Scientist: How does a binder grip a mostly helical surface where greasy leucines lie among charged and polar side chains? The target is a bacterial mobile element protein, and the binder is a nanobody.

Target: MKTPLFVRPLTDADHDALTSGLRSSDAFTLRRCQIVLASSRGEHASAIARQLGCSEQGVRNAIAAFNRAGTAALARRSSRPATPASYRSSPPPCGNVRDAA

Starting nanobody: QVQLVETGGGLVQPGGSLKLSCAASGSISRIVIMGWYRQAPGKQRELVATMFGDVPTISEDSVKGRFTISRDNAKNTVYLQMNSLKPEDTAVYYCNAFRLGRSGRDYWGQGTQVTVSS

Modelled complex:
Amino acid sequence: MKTPLFVRPLTDADHDALTSGLRSSDAFTLRRCQIVLASSRGEHASAIARQLGCSEQGVRNAIAAFNRAGTAALARRSSRPATPASYRSSPPPCGNVRDAA
Amino acid sequence: QVQLVETGGGLVQPGGSLKLSCAASGSISRIVIMGWYRQAPGKQRELVATMFGDVPTISEDSVKGRFTISRDNAKNTVYLQMNSLKPEDTAVYYCNAFRLGRSGRDYWGQGTQVTVSS
């Protein structure tokens, strides 16, 4: 049984970044903004995953990354390994953060 | 301080169409999510469709391909186009808006009845 996971309370800077990210042409940023906003209103990760058509674990990873790193988690990190090519043909990702580590 | 006004509900025969409208007014500048929920008698309210900014999503598998959410930004209005309606779509449909702030806040419309019956 998984413990419910929600995004932490949002700051004013978070609100500005999330609003801006909803207009992003980057699918990673857009999807993470959608996830964080849905979680901030109290939606469970399973409901968010169903709503967005992505994995629950991907949703949980996005929430955890945001709680840990704040708005930095909304952008792809250039130092991280690229997602395997087989995943690039999918719809916008749920913020897949499965690293080799 | 946000008002949501729903229109477009009614009685329709199976296979018919309806278009629901939800106009937002008041302190609307930080509304980032708008959407439609429905509640059939004896069931819990369920999410049907959401507009994240200008990005639509459809949450219910049973309505995918039949329902479409859209937005008119000039009118601050979201729409739910419902095609190929079935008796199981019968419910009260509620508009919802989520407004950012120090504590994010949900606003709800009054609900509009949709009845699909012969």
């Amino acid at each position: 049984m998984k413990t419910p996971l929600f995004v932490r309370p949002l700051t004013d800077a978070d609100h500005d970044a999330l609003t801006s990210g909803l207009r992003s042409s980057d699918a990673f940023t857009l999807r993470r903004c959608q996830i964080v906003l849905a979680s901030s209103r109290g939606e469970h990760a399973s409901a968010i995953a169903r709503q967005l058509g992505c994995s629950e674990q991907g949703v949980r990873n996005a929430i955890a990354a945001f709680n840990r790193a704040g708005t930095a988690a909304l952008a792809r990190r250039s130092s991280r390994p690229a997602t395997p090519a087989s995943y690039r043909s999918s719809p916008p990702p749920c913020g897949n953060v499965r690293d080799a580590a | 301080q946000v008002q949501l006004v729903e229109t477009g509900g009614g009685l329709v025969q199976p296979g018919g169409s309806l278009k629901l409208s939800c106009a937002a007014s008041g302190s609307i500048s930080r509304i980032v999510i708008m959407g439609w929920y429905r509640q059939a008698p004896g069931k819990q309210r369920e999410l049907v469709a959401t507009m994240f900014g200008d990005v639509p999503t459809i949450s219910e598998d049973s309505v995918k391909g039949r329902f479409t959410i859209s937005r008119d930004n000039a009118k601050n209005t979201v729409y739910l186009q419902m095609n190929s309606l079935k008796p199981e779509d019968t419910a009260v449909y509620y508009c919802n808006a989520f407004r950012l702030g120090r504590s994010g806040r949900d606003y709800w419309g009054q609900g509009t009845q949709v009845t699909v019956s012969s």

Colleague: It has to cover the leucines while giving their polar neighbors partners to replace water. All structures and outcomes here are computed, and none has been confirmed by experiment. Numbering is sequential along each chain, without an antibody scheme. Mutations are always in the nanobody, and each variant is compared with the template, the best design so far.

Scientist: What does p.Val32Ile do in CDR1?

Colleague: It ranks far lower. Val32 rests against target Leu37, whereas the isoleucine variant has no reliable pose. One extra carbon may be too much there.

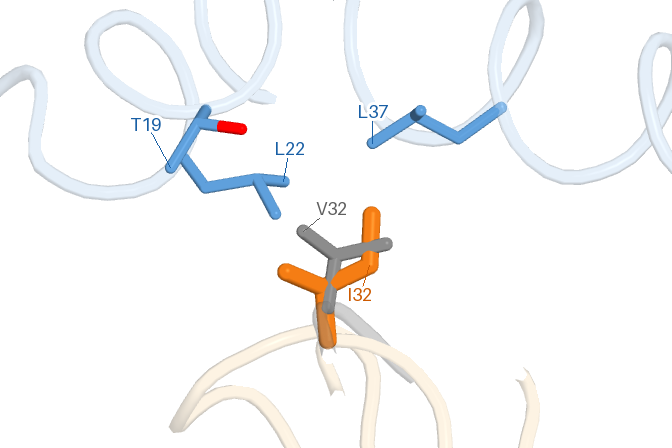
Position 32 in p.Val32Ile, with the old side chain gray, the new one orange, and target Thr19, Leu22 and Leu37 blue. The close-ups each come from a single predicted structure, whose polar contacts are dashed; some don't hold up in repeat predictions, and the text doesn't count them.

Scientist: And p.Phe98Leu in CDR3?

Colleague: The predicted effect is strongly negative. Phe98 lies against target Arg41, and with leucine the binding mode becomes uncertain. A flat aromatic ring probably suits the arginine better than a branched aliphatic group.

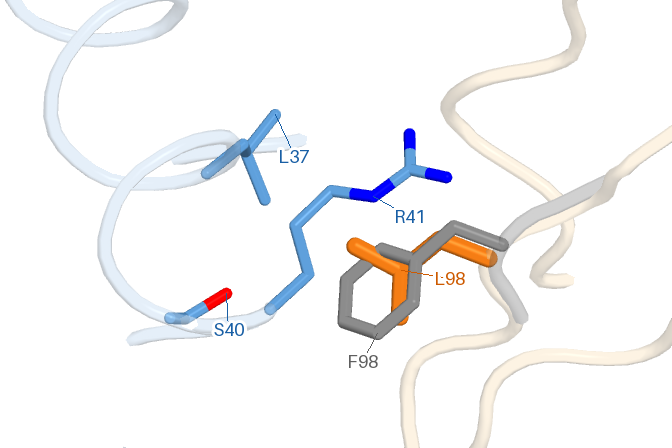
The p.Phe98Leu mutation with target Leu37, Ser40 and Arg41.

Scientist: What about p.Gly104Ser, also in CDR3?

Colleague: It ranks higher and becomes the template. Glycine has no consistent contact, and serine only grazes target His15. That explains little, though serine might restrain the loop.

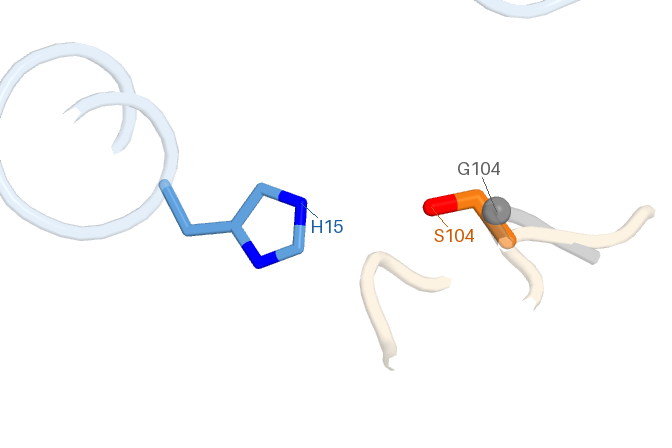
The p.Gly104Ser mutation with target His15.

Scientist: How does p.Val32Tyr + p.Phe52Gln fare?

Colleague: The calculation heavily disfavors it. In the template, Val32 touches target Leu22 and Leu37, while Phe52 in CDR2 covers target Gln34, Ala38 and Leu52. The variant cannot be placed with confidence. Crowding at 32 or lost hydrophobic surface at 52 could be responsible.

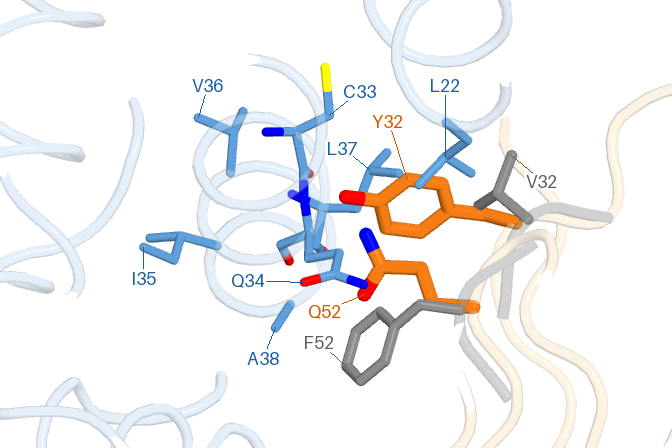
The p.Val32Tyr + p.Phe52Gln variant laid onto the template's pose, near target Leu22, Gln34, Leu37 and Ala38.

Scientist: What happens with p.Arg30Ser + p.Thr50Lys + p.Leu100Ala + p.Asp106Ser?

Colleague: It is predicted to bind much more weakly, and no dependable pose emerges. Arg30 and Asp106 give up salt bridges to target Asp16 and Arg41. The mutations also remove Thr50, which hydrogen-bonds to target Gln51, and Leu100, which covers target His15 and Leu37. These losses cannot be weighed separately.

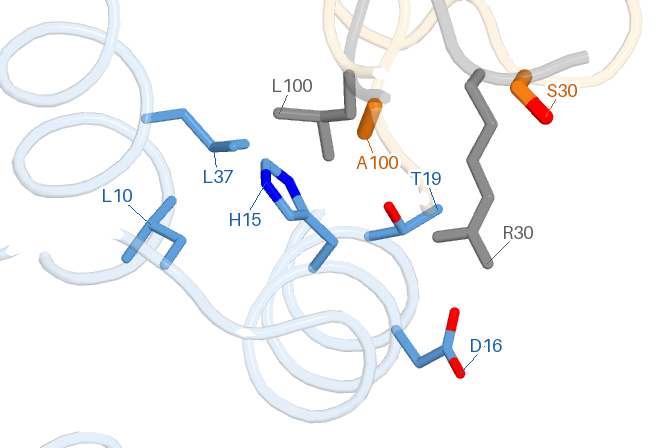
The p.Arg30Ser and p.Leu100Ala mutations with target His15, Asp16 and Leu37.

Scientist: And p.Val32Trp + p.Ile58Ser?

Colleague: That ranks far lower, and the nanobody docks differently. Trp32 leaves the two leucines and just brushes target Asp99. Ser58 in CDR2 skims target His44, where isoleucine had no stable contact. The indole's bulk is a plausible cause.

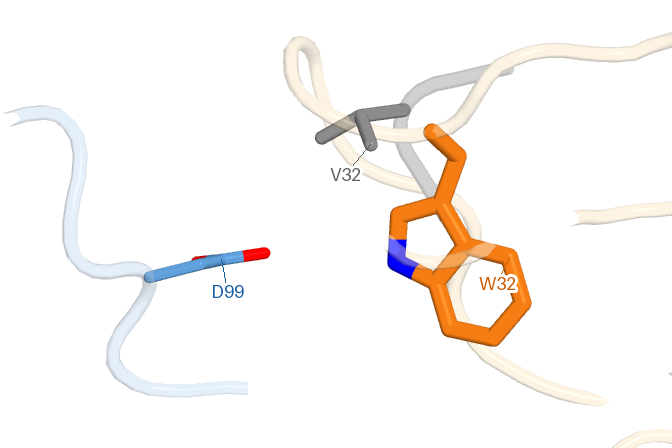
The p.Val32Trp mutation with target Asp99, the old binder laid onto the new pose.

Scientist: What does p.Gly53Ser do in CDR2?

Colleague: Its predicted effect is sharply negative. Gly53 hardly reaches target Leu22, while serine presses against it. Added contact need not help: perhaps the space is too tight, or the loop needs a backbone shape that glycine allows.

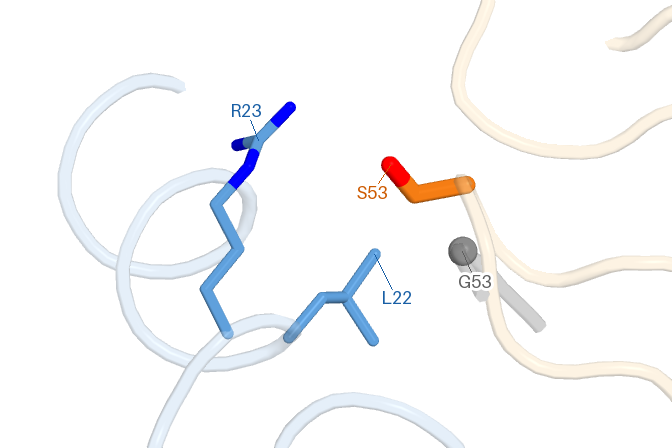
The p.Gly53Ser mutation with target Leu22 and Arg23.

Scientist: How about p.Val55Ser + p.Phe98Tyr?

Colleague: The calculation favors it, so both mutations enter the template. In CDR2, position 55 trades packing on target Leu30 for a hydrogen bond to target Gln34. Tyr98 keeps its ring on target Arg41 and adds hydrogen bonds to the side chain and backbone of target Ser40. Either new hydroxyl, or both, could explain the gain.

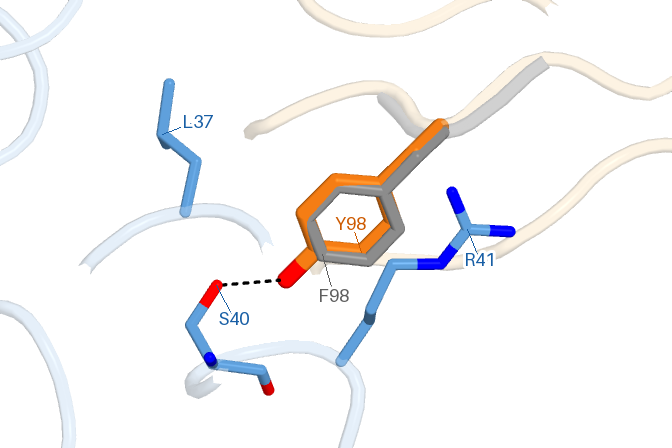
The p.Phe98Tyr mutation with target Leu37, Ser40 and Arg41.

Scientist: What of p.Phe52Tyr + p.Tyr98Phe + p.Leu100Phe + p.Asp106Glu?

Colleague: It ranks much lower, with no trustworthy pose. Position 98 loses the hydroxyl that bonds to target Ser40. The other mutations enlarge residues already fitted against the target, including Phe52 at target Ala38 and Leu52. Conservative swaps may still disturb a close fit.

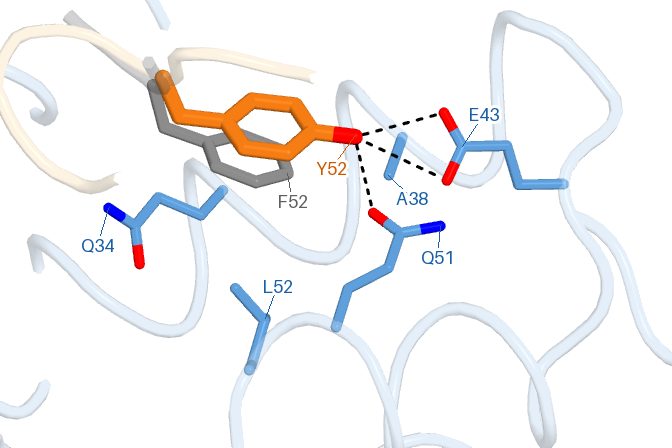
The p.Phe52Tyr mutation with target Gln34, Ala38, Gln51 and Leu52.

Scientist: And p.Ser55Arg + p.Leu100Phe?

Colleague: Predicted binding is far weaker, despite new contacts. Arg55 leaves target Gln34, bonds to the backbone of target Leu22 and Ser24, and lies on target Leu30. Phe100 keeps target His15 but exchanges Leu37 for Leu10, Thr11 and Asp12. Binder Phe52 replaces Val32 against target Leu22, and Tyr98 loses a bond to target Ser40, suggesting a shifted interface.

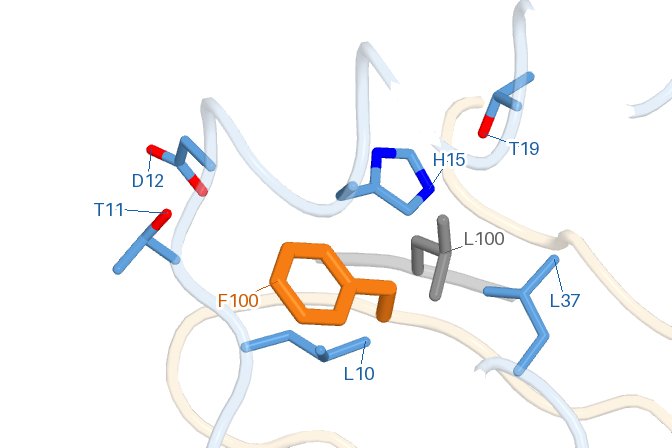
The p.Leu100Phe mutation with target Leu10, Asp12, His15 and Leu37.

Scientist: Where does p.Val32Arg + p.Asp106Glu land?

Colleague: It ranks far below the template, and its placement is unresolved. Arginine brings a long, charged chain where valine meets the target's leucines. Glutamate keeps the charge that pairs with target Arg41 but changes its reach. Either could be costly.

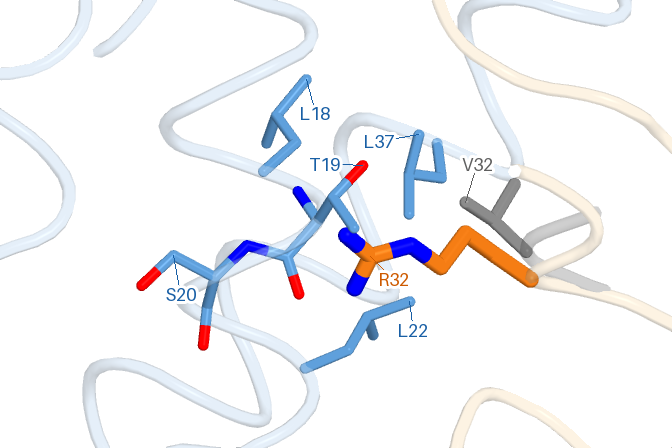
The p.Val32Arg mutation laid onto the template's pose, near target Thr19, Leu22 and Leu37.

Scientist: What about p.Ser55Thr + p.Ser59Pro + p.Arg99Lys + p.Ser103Arg?

Colleague: This variant is predicted to bind more tightly and becomes the template. Thr55 preserves the hydrogen bond to target Gln34, and Pro59 in CDR2 settles against target Gln51, which serine only grazed. Binder Arg30 also gains packing on target His15. CDR3 positions 99 and 103 make no lasting contact before or after. Closer packing may help, but no single mutation can take the credit.

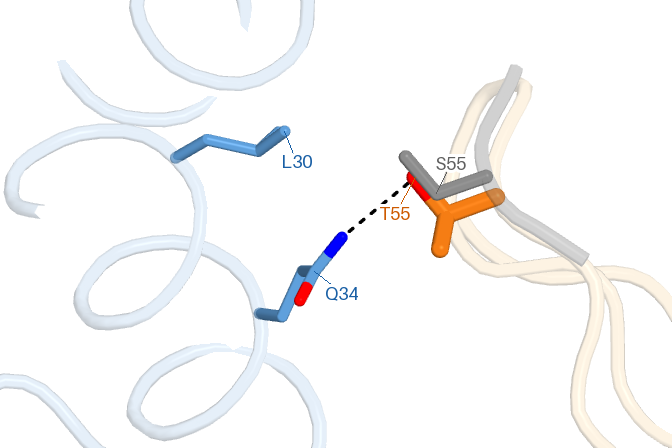
The p.Ser55Thr mutation with target Leu30 and Gln34.

Scientist: How does p.Ile28Thr + p.Tyr98Phe + p.Lys99Arg + p.Ser104Gly compare?

Colleague: It ranks lower. Phe98 still lies on target Arg41 but cannot hydrogen-bond to Ser40. Target His15 loses its contacts with binder positions 30 and 104, though it gains a bond to Gly101's backbone. Positions 28 and 99 still lack regular contacts. The result fits a useful Tyr98 hydroxyl, but the earlier gain at 104 is undone too.

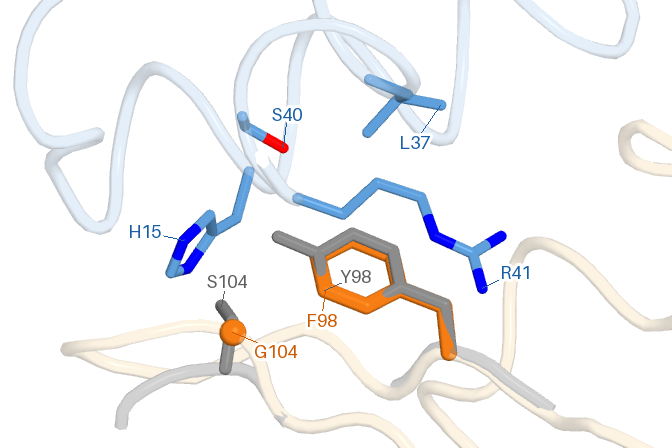
The p.Tyr98Phe and p.Ser104Gly mutations with target His15, Ser40 and Arg41.

Scientist: And p.Gly53Met + p.Tyr98Asp + p.Gly101Leu + p.Asp106Trp?

Colleague: It is strongly disfavored by the calculation, which finds no convincing pose. Target Arg41 loses both the ring at 98 and the acid at 106, and Asp98 apparently cannot compensate. Bulky residues also replace glycines beside target Leu22 and His15, possibly crowding the loops.

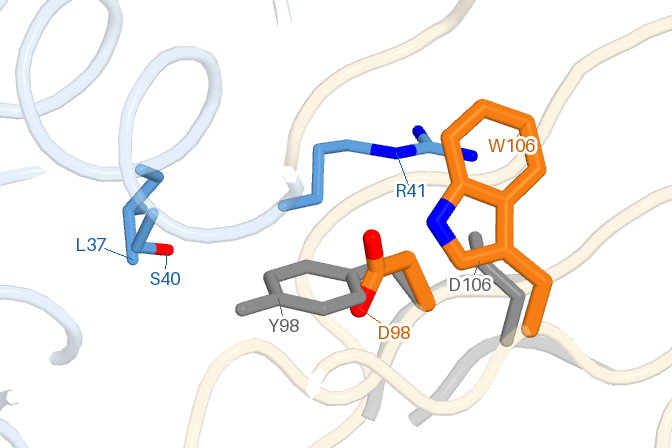
The p.Tyr98Asp and p.Asp106Trp mutations laid onto the template's pose, near target Ser40 and Arg41.

Scientist: What follows from p.Val32Leu + p.Asn96Trp + p.Tyr98Gln + p.Leu100Phe?

Colleague: The predicted effect is very negative, and the docking is uncertain. Asn96's hydrogen bond and Tyr98's ring, both directed at target Arg41, are removed. Both 32 and 100, which flank target Leu37, grow larger. Several causes are plausible.

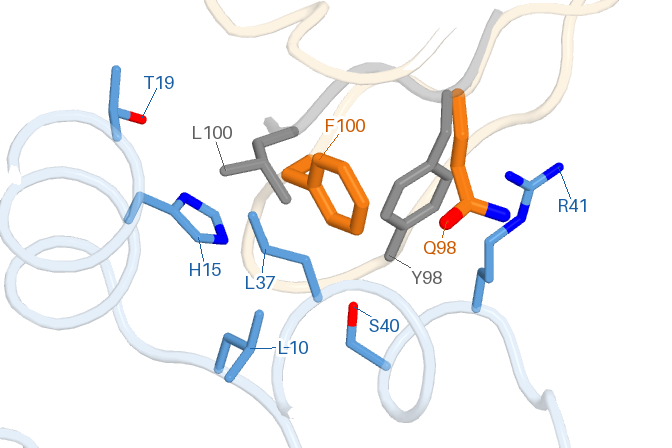
The p.Tyr98Gln and p.Leu100Phe mutations laid onto the template's pose, near target His15, Leu37 and Arg41.

Scientist: What does p.Arg30Lys do in CDR1?

Colleague: It ranks about level, so the template keeps arginine. Lysine retains the salt bridge to target Asp16 but loses the packing on His15. The charge seems to matter more than that contact.

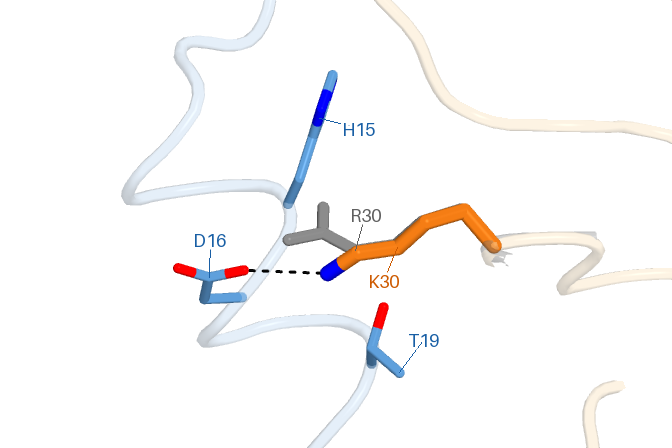
The p.Arg30Lys mutation with target His15, Asp16 and Thr19.

Scientist: And p.Leu100Phe alone?

Colleague: It ranks much lower. The ring stays on target His15 but reaches Leu10 instead of Leu37. Thr55 loses its bond to target Gln34, and Tyr98 loses one to target Ser40. This mutation is damaging by itself, probably because the larger side chain displaces the nanobody.

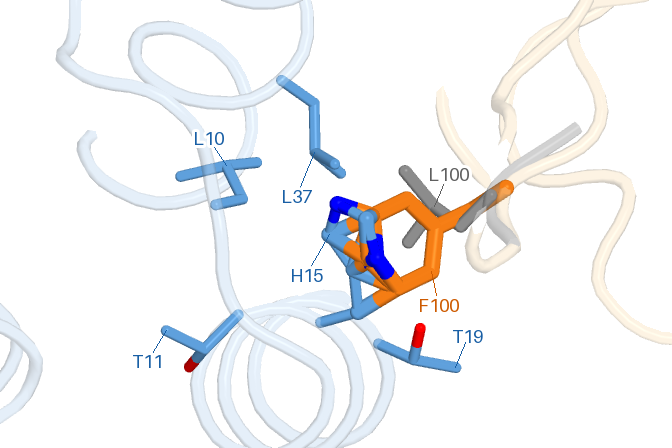
The p.Leu100Phe mutation with target Leu10, His15 and Leu37.

Scientist: Which design is best overall?

Colleague: It is the template carrying p.Val55Thr + p.Ser59Pro + p.Phe98Tyr + p.Arg99Lys + p.Ser103Arg + p.Gly104Ser relative to the start. It ranks far higher than the starting nanobody, with a confidently predicted interface.

Its sequence is: QVQLVETGGGLVQPGGSLKLSCAASGSISRIVIMGWYRQAPGKQRELVATMFGDTPTIPEDSVKGRFTISRDNAKNTVYLQMNSLKPEDTAVYYCNAYKLGRRSRDYWGQGTQVTVSS

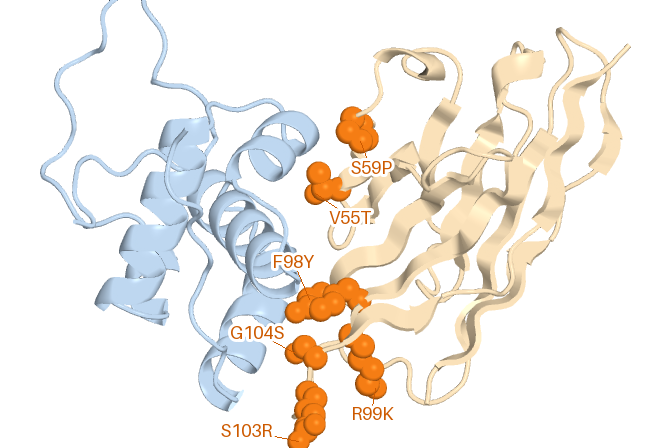
The final complex, with the target pale blue, the nanobody pale orange, and side chains that differ from the start as orange spheres.

Scientist: So what does this target want from a binder?

Colleague: The predictions favor compact aliphatic side chains around target Leu37, supplied by binder Val32, Ile33 and Leu100, with Phe52 covering target Ala38 and Leu52. Target Arg41 is met by Asn96, Asp106 and an aromatic ring at 98, preferably tyrosine, which also bonds to target Ser40.

They also favor a positive residue at 30 facing target Asp16, and serine at 104. A small hydroxyl side chain at 55 for target Gln34 and proline at 59 against target Gln51 belong to the best design, though their support comes from combined mutations.

They argue against enlarging Val32, adding a side chain at Gly53, removing the ring at 98, or putting phenylalanine at 100.